User: The target is a bacterial thioredoxin domain-containing protein.

Target sequence: MFEGFKEVTDKDFYKAVMMNPKPSVVVFTDPNNPANEQIKPILEKYQKLYGDKIDFFYMDVTKNTSFEDFGIFNFPAILYFRDTMELDRHDFIPTEEMVEQAIKRLLRMV

Starting antibody Fv, numbered sequentially along each chain: VH: QVKLVESGGGVVQPGRSLRLSCEASGFTFSEYAMHWVRQAPGKGLEWVAVIDFDGRTKYYADSVKGRFTISRDNSKNTVFMQMDSLRAEDTAVYYCHRVVFDEDKWVDYWGQGTLVTVSS VL: DIQMTQSPSTLSASVGDRVTITCRASQSVYEMLAWYQQKAGKAPKLLIYKASSLESGVPSRFSGSGSETDFTLTISSLQPDDVATYYCQQLLFYPSTFGQGTKVEIK

In silico complex, binder last:
């Protein structure tokens, strides 16, 4: 899994993410997808840096269907939420710079 | 004191355009999403559009998609709505609305509205 | 789009009566529902946020309850100052839809 991330499921996704007063980063993936290893170091770095200001989550797409509401077709996918809005997404393997820019936007540091 | 002041309403013929403005003060405008809500005479409230804090994310009601464009200028603390191809059913009072769920606060402010009348 | 259905459309009651207004969402909006009061010629005013939280400065005779799809605004003892139209709005999904409104009158 992703260190420091909380799991969300269909049961609690909207309450944890969309109703959250804090910004959220959500990884949608199959836990067994080898591509997870390409994003894990980047996302765990930013969880350590900003975990007190941003909540970090993952959803297992083999056990849940809420991700379909966002039209996600490629995994792993990283979506960035604040104030009931999706601000950014990476439904491909992003560079660290791309993740950093999305995080800065979530924190209004742009 | 939070203040939202709409302007730019008026009487126009169908098919014409208007541009609405909403000037904000009393808060850090560049940190908040802004909404437009309208109310036809004698009718209920209808949500129209939202723009996020930096202007990159926008959503519209189906009734106005392709005709209305929301925008903002954070240096002027102003949100705009360009209304093209106006129809009689667009006749309404247009409110600027700030509603956010941020840091365990729910903040709600309304302007006093500006009237748009679309008639022959 | 999420349809928000209010009932009744119009309500007449006597001063002191308990008044109940309902709002039903076509799918779950969890607790992301607000209630507004609008008096003639004025902008709406927030009464209740997050389904049940009372906005500052709103009289305690107003309360909200419900979650998911079924929500209720209650005025425990109707006062003349409560003559207005009341709207629910869901704030979870875009478009961020309102109910059709409930006009409250005194008999």
């Amino acid at each position: 899994m992703f260190e420091g991330f909380k799991e969300v499921t269909d049961k609690d996704f909207y309450k944890a993410v969309m109703m959250n007063p804090k910004p959220s980063v959500v990884v949608f993936t199959d836990p067994n997808n080898p591509a997870n290893e390409q994003i894990k170091p980047i996302l765990e770095k930013y969880q350590k840096l900003y975990g007190d200001k941003i909540d970090f989550f993952y959803m297992d797409v083999t056990k849940n269907t809420s991700f379909e509401d966002f039209g996600i077709f490629n995994f792993p996918a990283i979506l960035y939420f604040r104030d009931t809005m999706e601000l950014d997404r990476h439904d491909f393997i992003p560079t660290e710079e791309m993740v950093e820019q999305a995080i800065k936007r979530l924190l209004r540091m742009v | 004191q939070v203040k939202l002041v709409e302007s730019g309403g008026g009487v126009v013929q169908p098919g014409r355009s208007l541009r609405l403005s909403c000037e904000a003060s009393g808060f850090t405008f560049s940190e908040y999403a802004m909404h437009w809500v309208r109310q036809a005479p004698g009718k209920g409230l209808e949500w129209v559009a939202v723009i996020d804090f930096d202007g990159r994310t926008k959503y519209y009601a189906d009734s106005v998609k392709g005709r209305f464009t929301i925008s903002r200028d954070n240096s002027k603390n102003t949100v705009f709505m360009q209304m093209d191809s106006l129809r009689a059913e667009d006749t309404a009072v247009y409110y600027c609305h700030r509603v956010v769920f941020d840091e365990d606060k729910w903040v709600d402010y309304w302007g006093q509205g500006t009237l748009v009348t679309v008639s022959s | 789009d999420i349809q928000m259905t209010q009932s009744p459309s119009t309500l007449s009651a006597s001063v002191g009566d308990r008044v109940t207004i309902t709002c039903r969402a076509s799918q779950s909006v969890y607790e992301m529902l607000a209630w507004y009061q609008q008096k003639a010629g004025k902008a709406p005013k927030l009464l209740i946020y997050k389904a049940s939280s009372l906005e500052s400065g709103v009289p305690s005779r107003f309360s909200g309850s419900g979650s998911e799809t079924d929500f209720t605004l209650t005025i425990s003892s109707l006062q003349p100052d409560d003559v207005a139209t009341y709207y629910c709005q869901q704030l979870l999904f875009y478009p961020s839809t309102f109910g059709q409104g409930t006009k409250v009158e005194i008999k």

Every binding effect here is a prediction from computed structures, with nothing measured.

Should I expect heavy Tyr59→Ala, Val100→Tyr and Asp104→Asn with light Tyr94→Ile to boost binding?

Model: No, expect a steep decline. In the starting design, both tyrosines rest against target Met85, and light Tyr94 hydrogen-bonds to target Thr84. The variant has no reliable modeled placement. Losing both rings is a plausible cause, but the four substitutions cannot be separated.

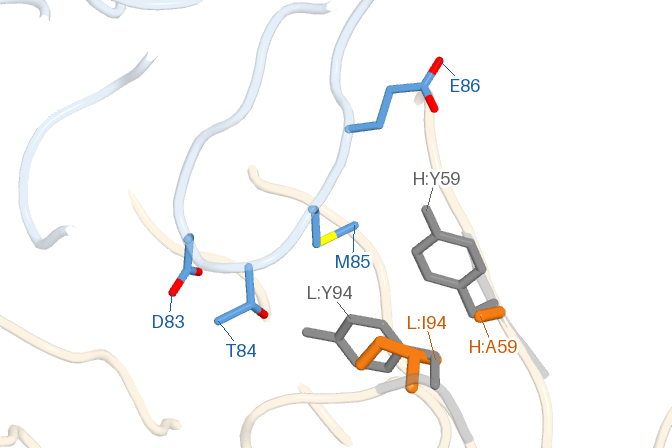
Light Tyr94→Ile and heavy Tyr59→Ala near target Thr84 and Met85, with old side chains gray, new ones orange and target residues blue. These views use one predicted model apiece and draw its polar contacts as dashes; only those that persist from model to model count as bonds in the text.

User: What's the binding outcome of heavy Glu103→Val?

Model: No meaningful shift is predicted. In CDR-H3, valine sits against target Pro21, which glutamate only grazes, but heavy Phe101 trades that proline for target Thr84. The changes may cancel, and the baseline keeps glutamate.

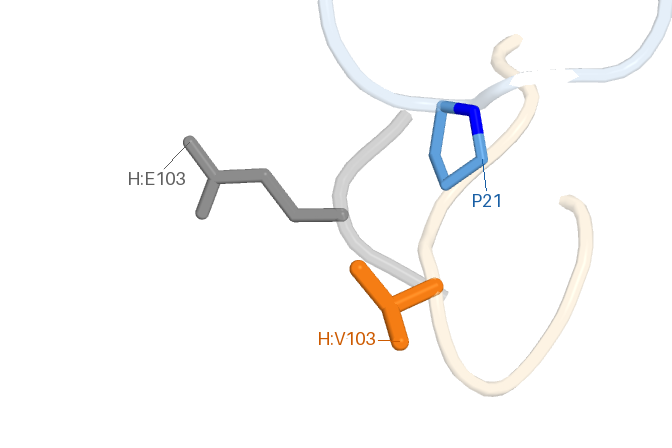
Heavy Glu103→Val beside target Pro21, with the old binder overlaid on the new pose.

User: Is the effect of heavy Glu31→Asp and Asp104→Trp with light Met32→Phe and Leu92→Phe positive, negative, or null?

Model: Strongly negative, by prediction. Light Met32 and Leu92 normally cover a helical target patch of Tyr14, Met18 and Met19, while heavy Glu31 lies against target Arg108. Rigid rings may crowd that patch, but the variant's placement is too uncertain to tell.

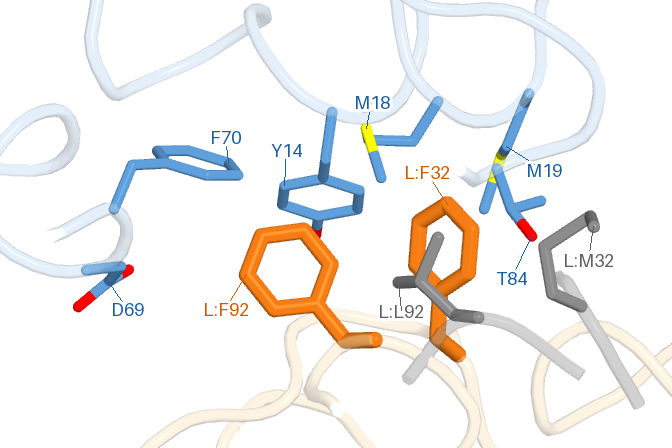
Light Leu92→Phe and Met32→Phe near target Tyr14, Met18 and Met19.

User: Does heavy Arg56→Asp with Tyr59→Asp sacrifice binding strength?

Model: Yes, much of the predicted strength goes. In CDR-H2, Arg56 forms a salt bridge with target Asp88, and Tyr59 contacts target Met85. No dependable complex emerges, perhaps because one aspartate faces a like charge and the other a nonpolar side chain.

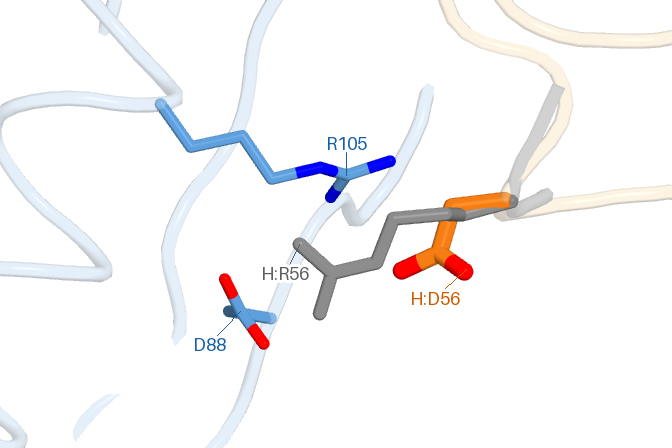
Heavy Arg56→Asp near target Asp88 and Arg105.

User: Is heavy Asp52→Gln with light Leu92→Phe a downgrade from the baseline?

Model: Yes, a large predicted downgrade, with no trustworthy pose. Glutamine cannot reproduce the salt bridge from heavy Asp52 to target Arg105, and phenylalanine may fit target Tyr14 and Met18 less well than leucine. Either could be responsible.

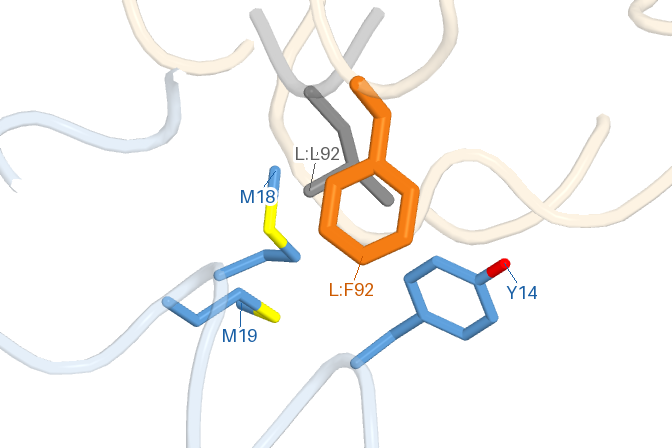
Light Leu92→Phe near target Tyr14, Met18 and Met19.

User: I'm planning to introduce heavy Glu31→Leu and light Ser96→Tyr. What happens to binding?

Model: Predicted binding increases, and this pair enters the baseline. In CDR-H1, Leu31 keeps the packing against target Arg108 and adds a backbone hydrogen bond to it. In CDR-L3, Tyr96 reaches farther than serine, which has no lasting contact, and takes over the hydrogen bond to target Thr84 from light Tyr94.

Heavy Asp52 also switches its salt bridge from target Arg105 to Arg82, and heavy Val50 and Thr57 settle against target Met85. Neither substitution can be credited alone.

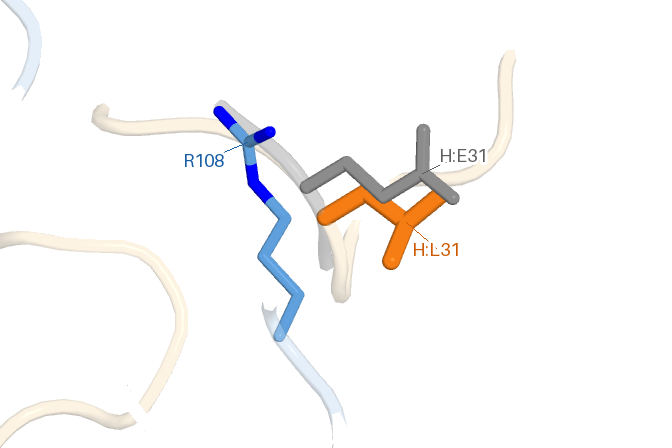
Heavy Glu31→Leu beside target Arg108.

User: Should I expect light Tyr94→Phe to boost binding?

Model: Yes, a boost is likely, and Phe94 joins the baseline. Either ring contacts target Met85, and the tyrosine no longer bonds to target Thr84. Removing an unpartnered hydroxyl from a nonpolar setting may explain the gain, even though heavy Val50 and Thr57 lose touch with the methionine.

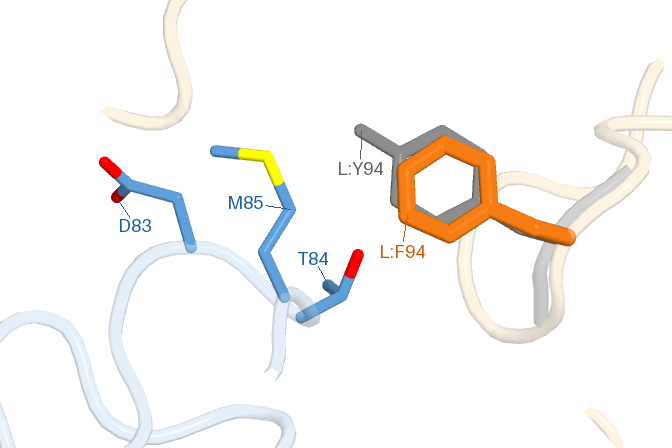
Light Tyr94→Phe near target Asp83, Thr84 and Met85.

User: What's the binding outcome of light Leu92→Ala with Phe94→Asp?

Model: A large predicted reduction, leaving no credible docked arrangement. Leu92 now only brushes target Met18, Met19 and Thr84, while Phe94 lies against target Met85. Putting a charge beside that methionine seems costly, though shrinking the leucine may contribute.

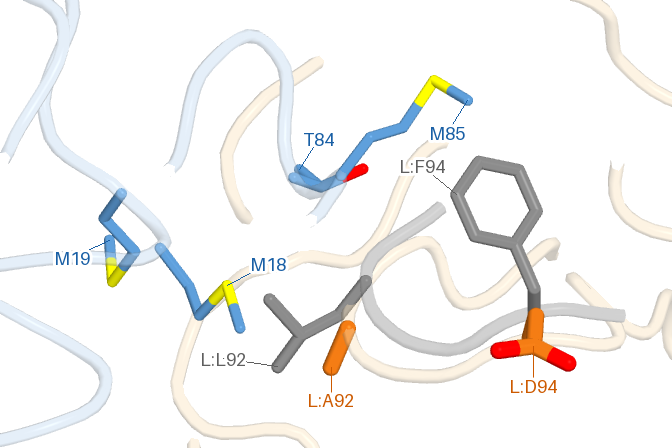
Light Leu92→Ala and Phe94→Asp near target Met18, Met19, Thr84 and Met85.

User: Is the effect of heavy Phe53→Glu, Arg56→Tyr and Glu103→Trp with light Leu91→Thr positive, negative, or null?

Model: Negative, in the prediction. Heavy Phe53 packs against target Arg82, Arg108 and Val110. Glutamate instead forms salt bridges with both arginines, but approaches the like charge of target Asp83. Heavy Tyr56 loses the bridge to target Asp88, and heavy Asp52 returns to target Arg105. The other two positions keep their contacts. Here, new charge pairs apparently fail to repay what is lost.

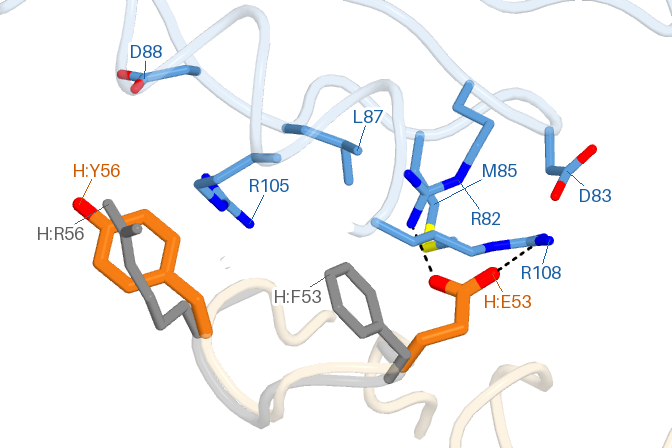
Heavy Phe53→Glu and Arg56→Tyr near target Arg82, Asp83, Asp88, Arg105 and Arg108.

User: Does heavy Tyr59→Trp sacrifice binding strength?

Model: Yes, modeled strength drops. Tyrosine lays its ring against target Met85 and hydrogen-bonds to the backbone of target Glu86, on the same strand. Tryptophan holds neither contact, suggesting that both tyrosine's size and its hydroxyl suit this spot.

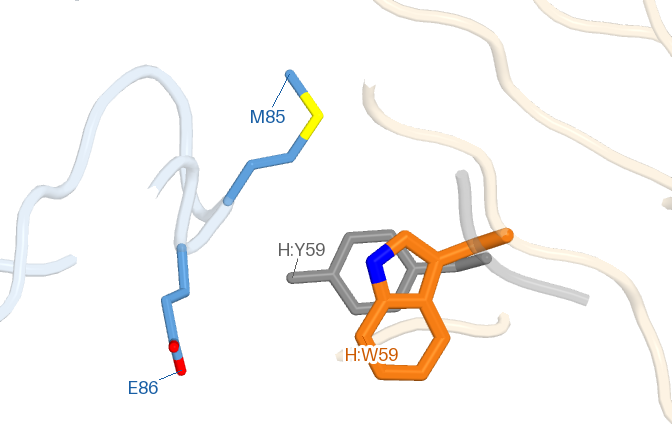
Heavy Tyr59→Trp near target Met85 and Glu86.

User: Is light Tyr30→Phe a downgrade from the baseline?

Model: No, it is predicted to be a lateral move. Both rings contact target Tyr14 and Met19 from CDR-L1, so the hydroxyl seems dispensable. The baseline retains tyrosine.

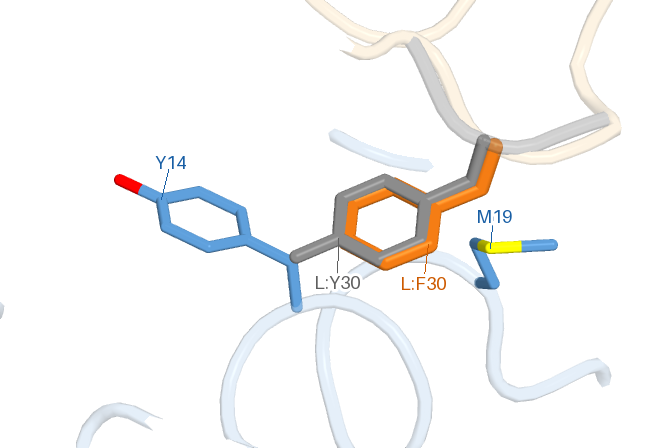
Light Tyr30→Phe beside target Tyr14 and Met19.

User: I'm planning to introduce heavy Thr57→Asn and Glu103→Asn with light Leu91→Pro and Phe93→Tyr. What happens to binding?

Model: Expected binding decreases sharply, and the antibody's position becomes uncertain. In the baseline, heavy Thr57 hydrogen-bonds to target Arg105, and light Phe93 contacts target Tyr14. Proline could distort CDR-L3 by restricting its backbone, but no single cause is isolated.

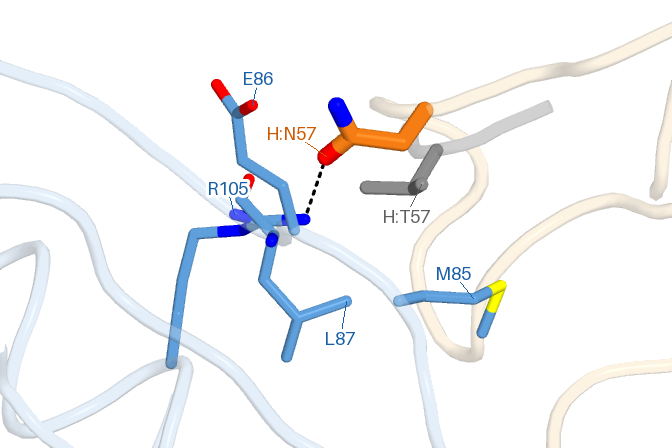
Heavy Thr57→Asn near target Met85, Leu87 and Arg105.

User: Should I expect light Phe93→Trp to boost binding?

Model: No, expect a decline. Tryptophan still meets target Tyr14, and heavy Thr57 even gains contact with target Leu87. The contacts do not explain the loss.

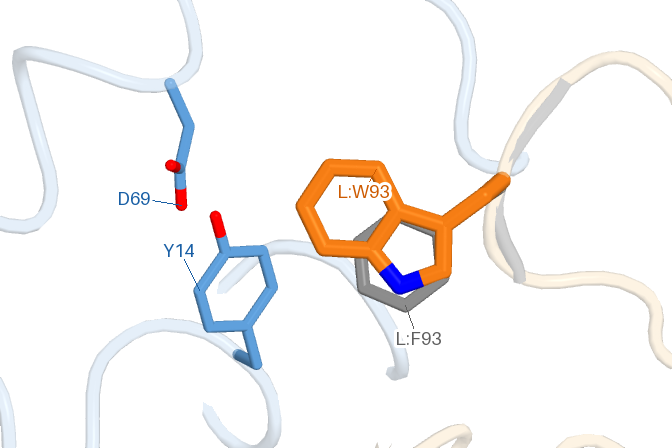
Light Phe93→Trp near target Tyr14 and Asp69.

User: What's the binding outcome of light Glu31→Arg?

Model: A predicted reduction. Glutamate rests on target Met19, which arginine scarcely reaches. A positive charge may also be unwelcome near target Lys15, the glutamate's salt-bridge partner in the starting design.

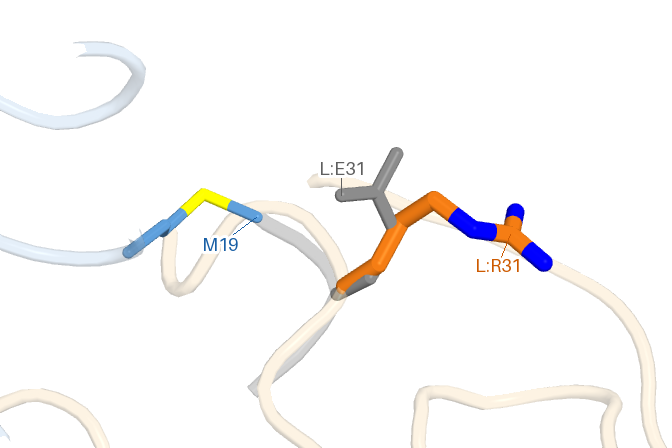
Light Glu31→Arg beside target Met19.

User: Is the effect of heavy Phe53→Tyr, Thr57→Val and Val99→Leu with light Glu55→Asp positive, negative, or null?

Model: Null, as modeled, so the baseline stands. Heavy Tyr53 stays against target Arg82 and Arg108 but leaves Val110. Heavy Val57, lacking a hydroxyl, exchanges the hydrogen bond to target Arg105 for packing against target Leu87. The other two positions make no sustained target contact. Gains and losses may balance.

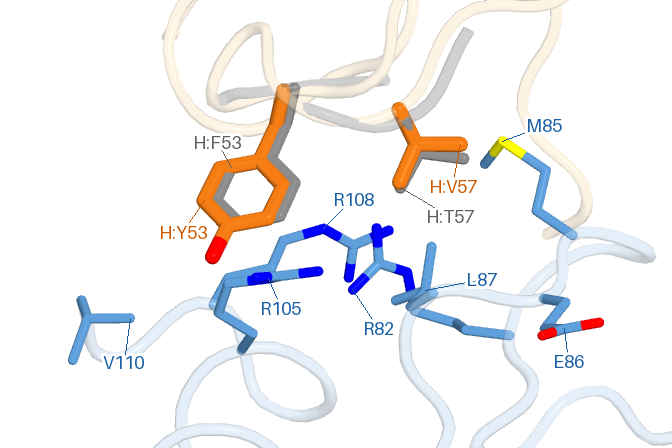
Heavy Phe53→Tyr and Thr57→Val near target Arg82, Leu87, Arg105, Arg108 and Val110.

User: Does combining heavy Asp52→Leu, Asp54→Ala, Arg56→Ser and Tyr59→Ala sacrifice binding strength?

Model: Yes, predicted strength falls severely. These substitutions remove the side chains that form salt bridges with target Arg82, Arg105 and Asp88, respectively, plus the ring against target Met85. No convincing complex remains, suggesting that these CDR-H2 contacts matter collectively.

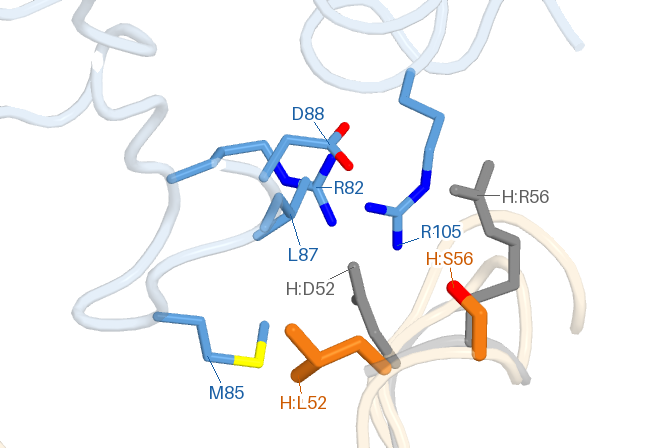
Heavy Asp52→Leu and Arg56→Ser, overlaid on the baseline pose, near target Arg82, Met85, Asp88 and Arg105.

User: Is heavy Phe53→Tyr, Val99→Leu, Val107→Tyr and Asp108→Ser a downgrade from the baseline?

Model: No, it is a predicted upgrade and becomes the baseline. Heavy Tyr53 keeps a ring against target Arg82 and Arg108 and adds a hydrogen bond to the backbone of target Arg105. Heavy Thr57 gains contact with target Leu87.

The three CDR-H3 substitutions make no persistent target contact, though they might shape the loop. Heavy Tyr53 and Leu99 also appear in the previous null variant, so the gain belongs to the combination.

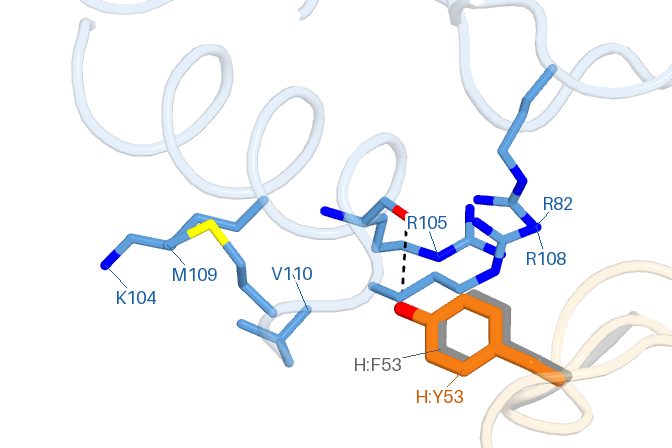
Heavy Phe53→Tyr near target Arg82, Arg105 and Arg108.

User: Which design is best overall, and what does this target want?

Model: That last variant is best, with a confidently modeled interface and far better predicted binding than the start. It carries heavy Leu31, Tyr53, Leu99, Tyr107 and Ser108, with light Phe94 and Tyr96.

Final sequences: VH: QVKLVESGGGVVQPGRSLRLSCEASGFTFSLYAMHWVRQAPGKGLEWVAVIDYDGRTKYYADSVKGRFTISRDNSKNTVFMQMDSLRAEDTAVYYCHRLVFDEDKWYSYWGQGTLVTVSS VL: DIQMTQSPSTLSASVGDRVTITCRASQSVYEMLAWYQQKAGKAPKLLIYKASSLESGVPSRFSGSGSETDFTLTISSLQPDDVATYYCQQLLFFPYTFGQGTKVEIK

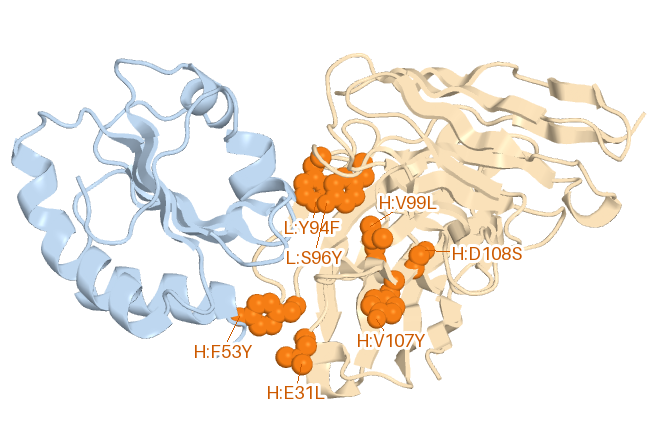
The final complex, with the target pale blue, the binder pale orange and substituted side chains as orange spheres.

Around target Met85, the predictions favor aromatic rings: phenylalanine at light 94, and tyrosine at heavy 59, which also bonds to the target backbone. Tyrosine at light 96 supplies the hydrogen bond to target Thr84.

Against target Arg82, Arg105 and Arg108, they favor a mixture of charge and packing: aspartates at heavy 52 and 54, tyrosine at heavy 53 and leucine at heavy 31. On the target's Tyr14, Met18 and Met19 patch, they favor tyrosine or phenylalanine at light 30 and phenylalanine at light 93, with light Glu31, Met32 and Leu92 retained.

They argue against tryptophan at heavy 59 or light 93, and against arginine at light 31. On the weaker evidence of combined substitutions, they also discourage charges in place of the rings around target Met85, phenylalanine at light 92, and stripping the charged side chains from CDR-H2.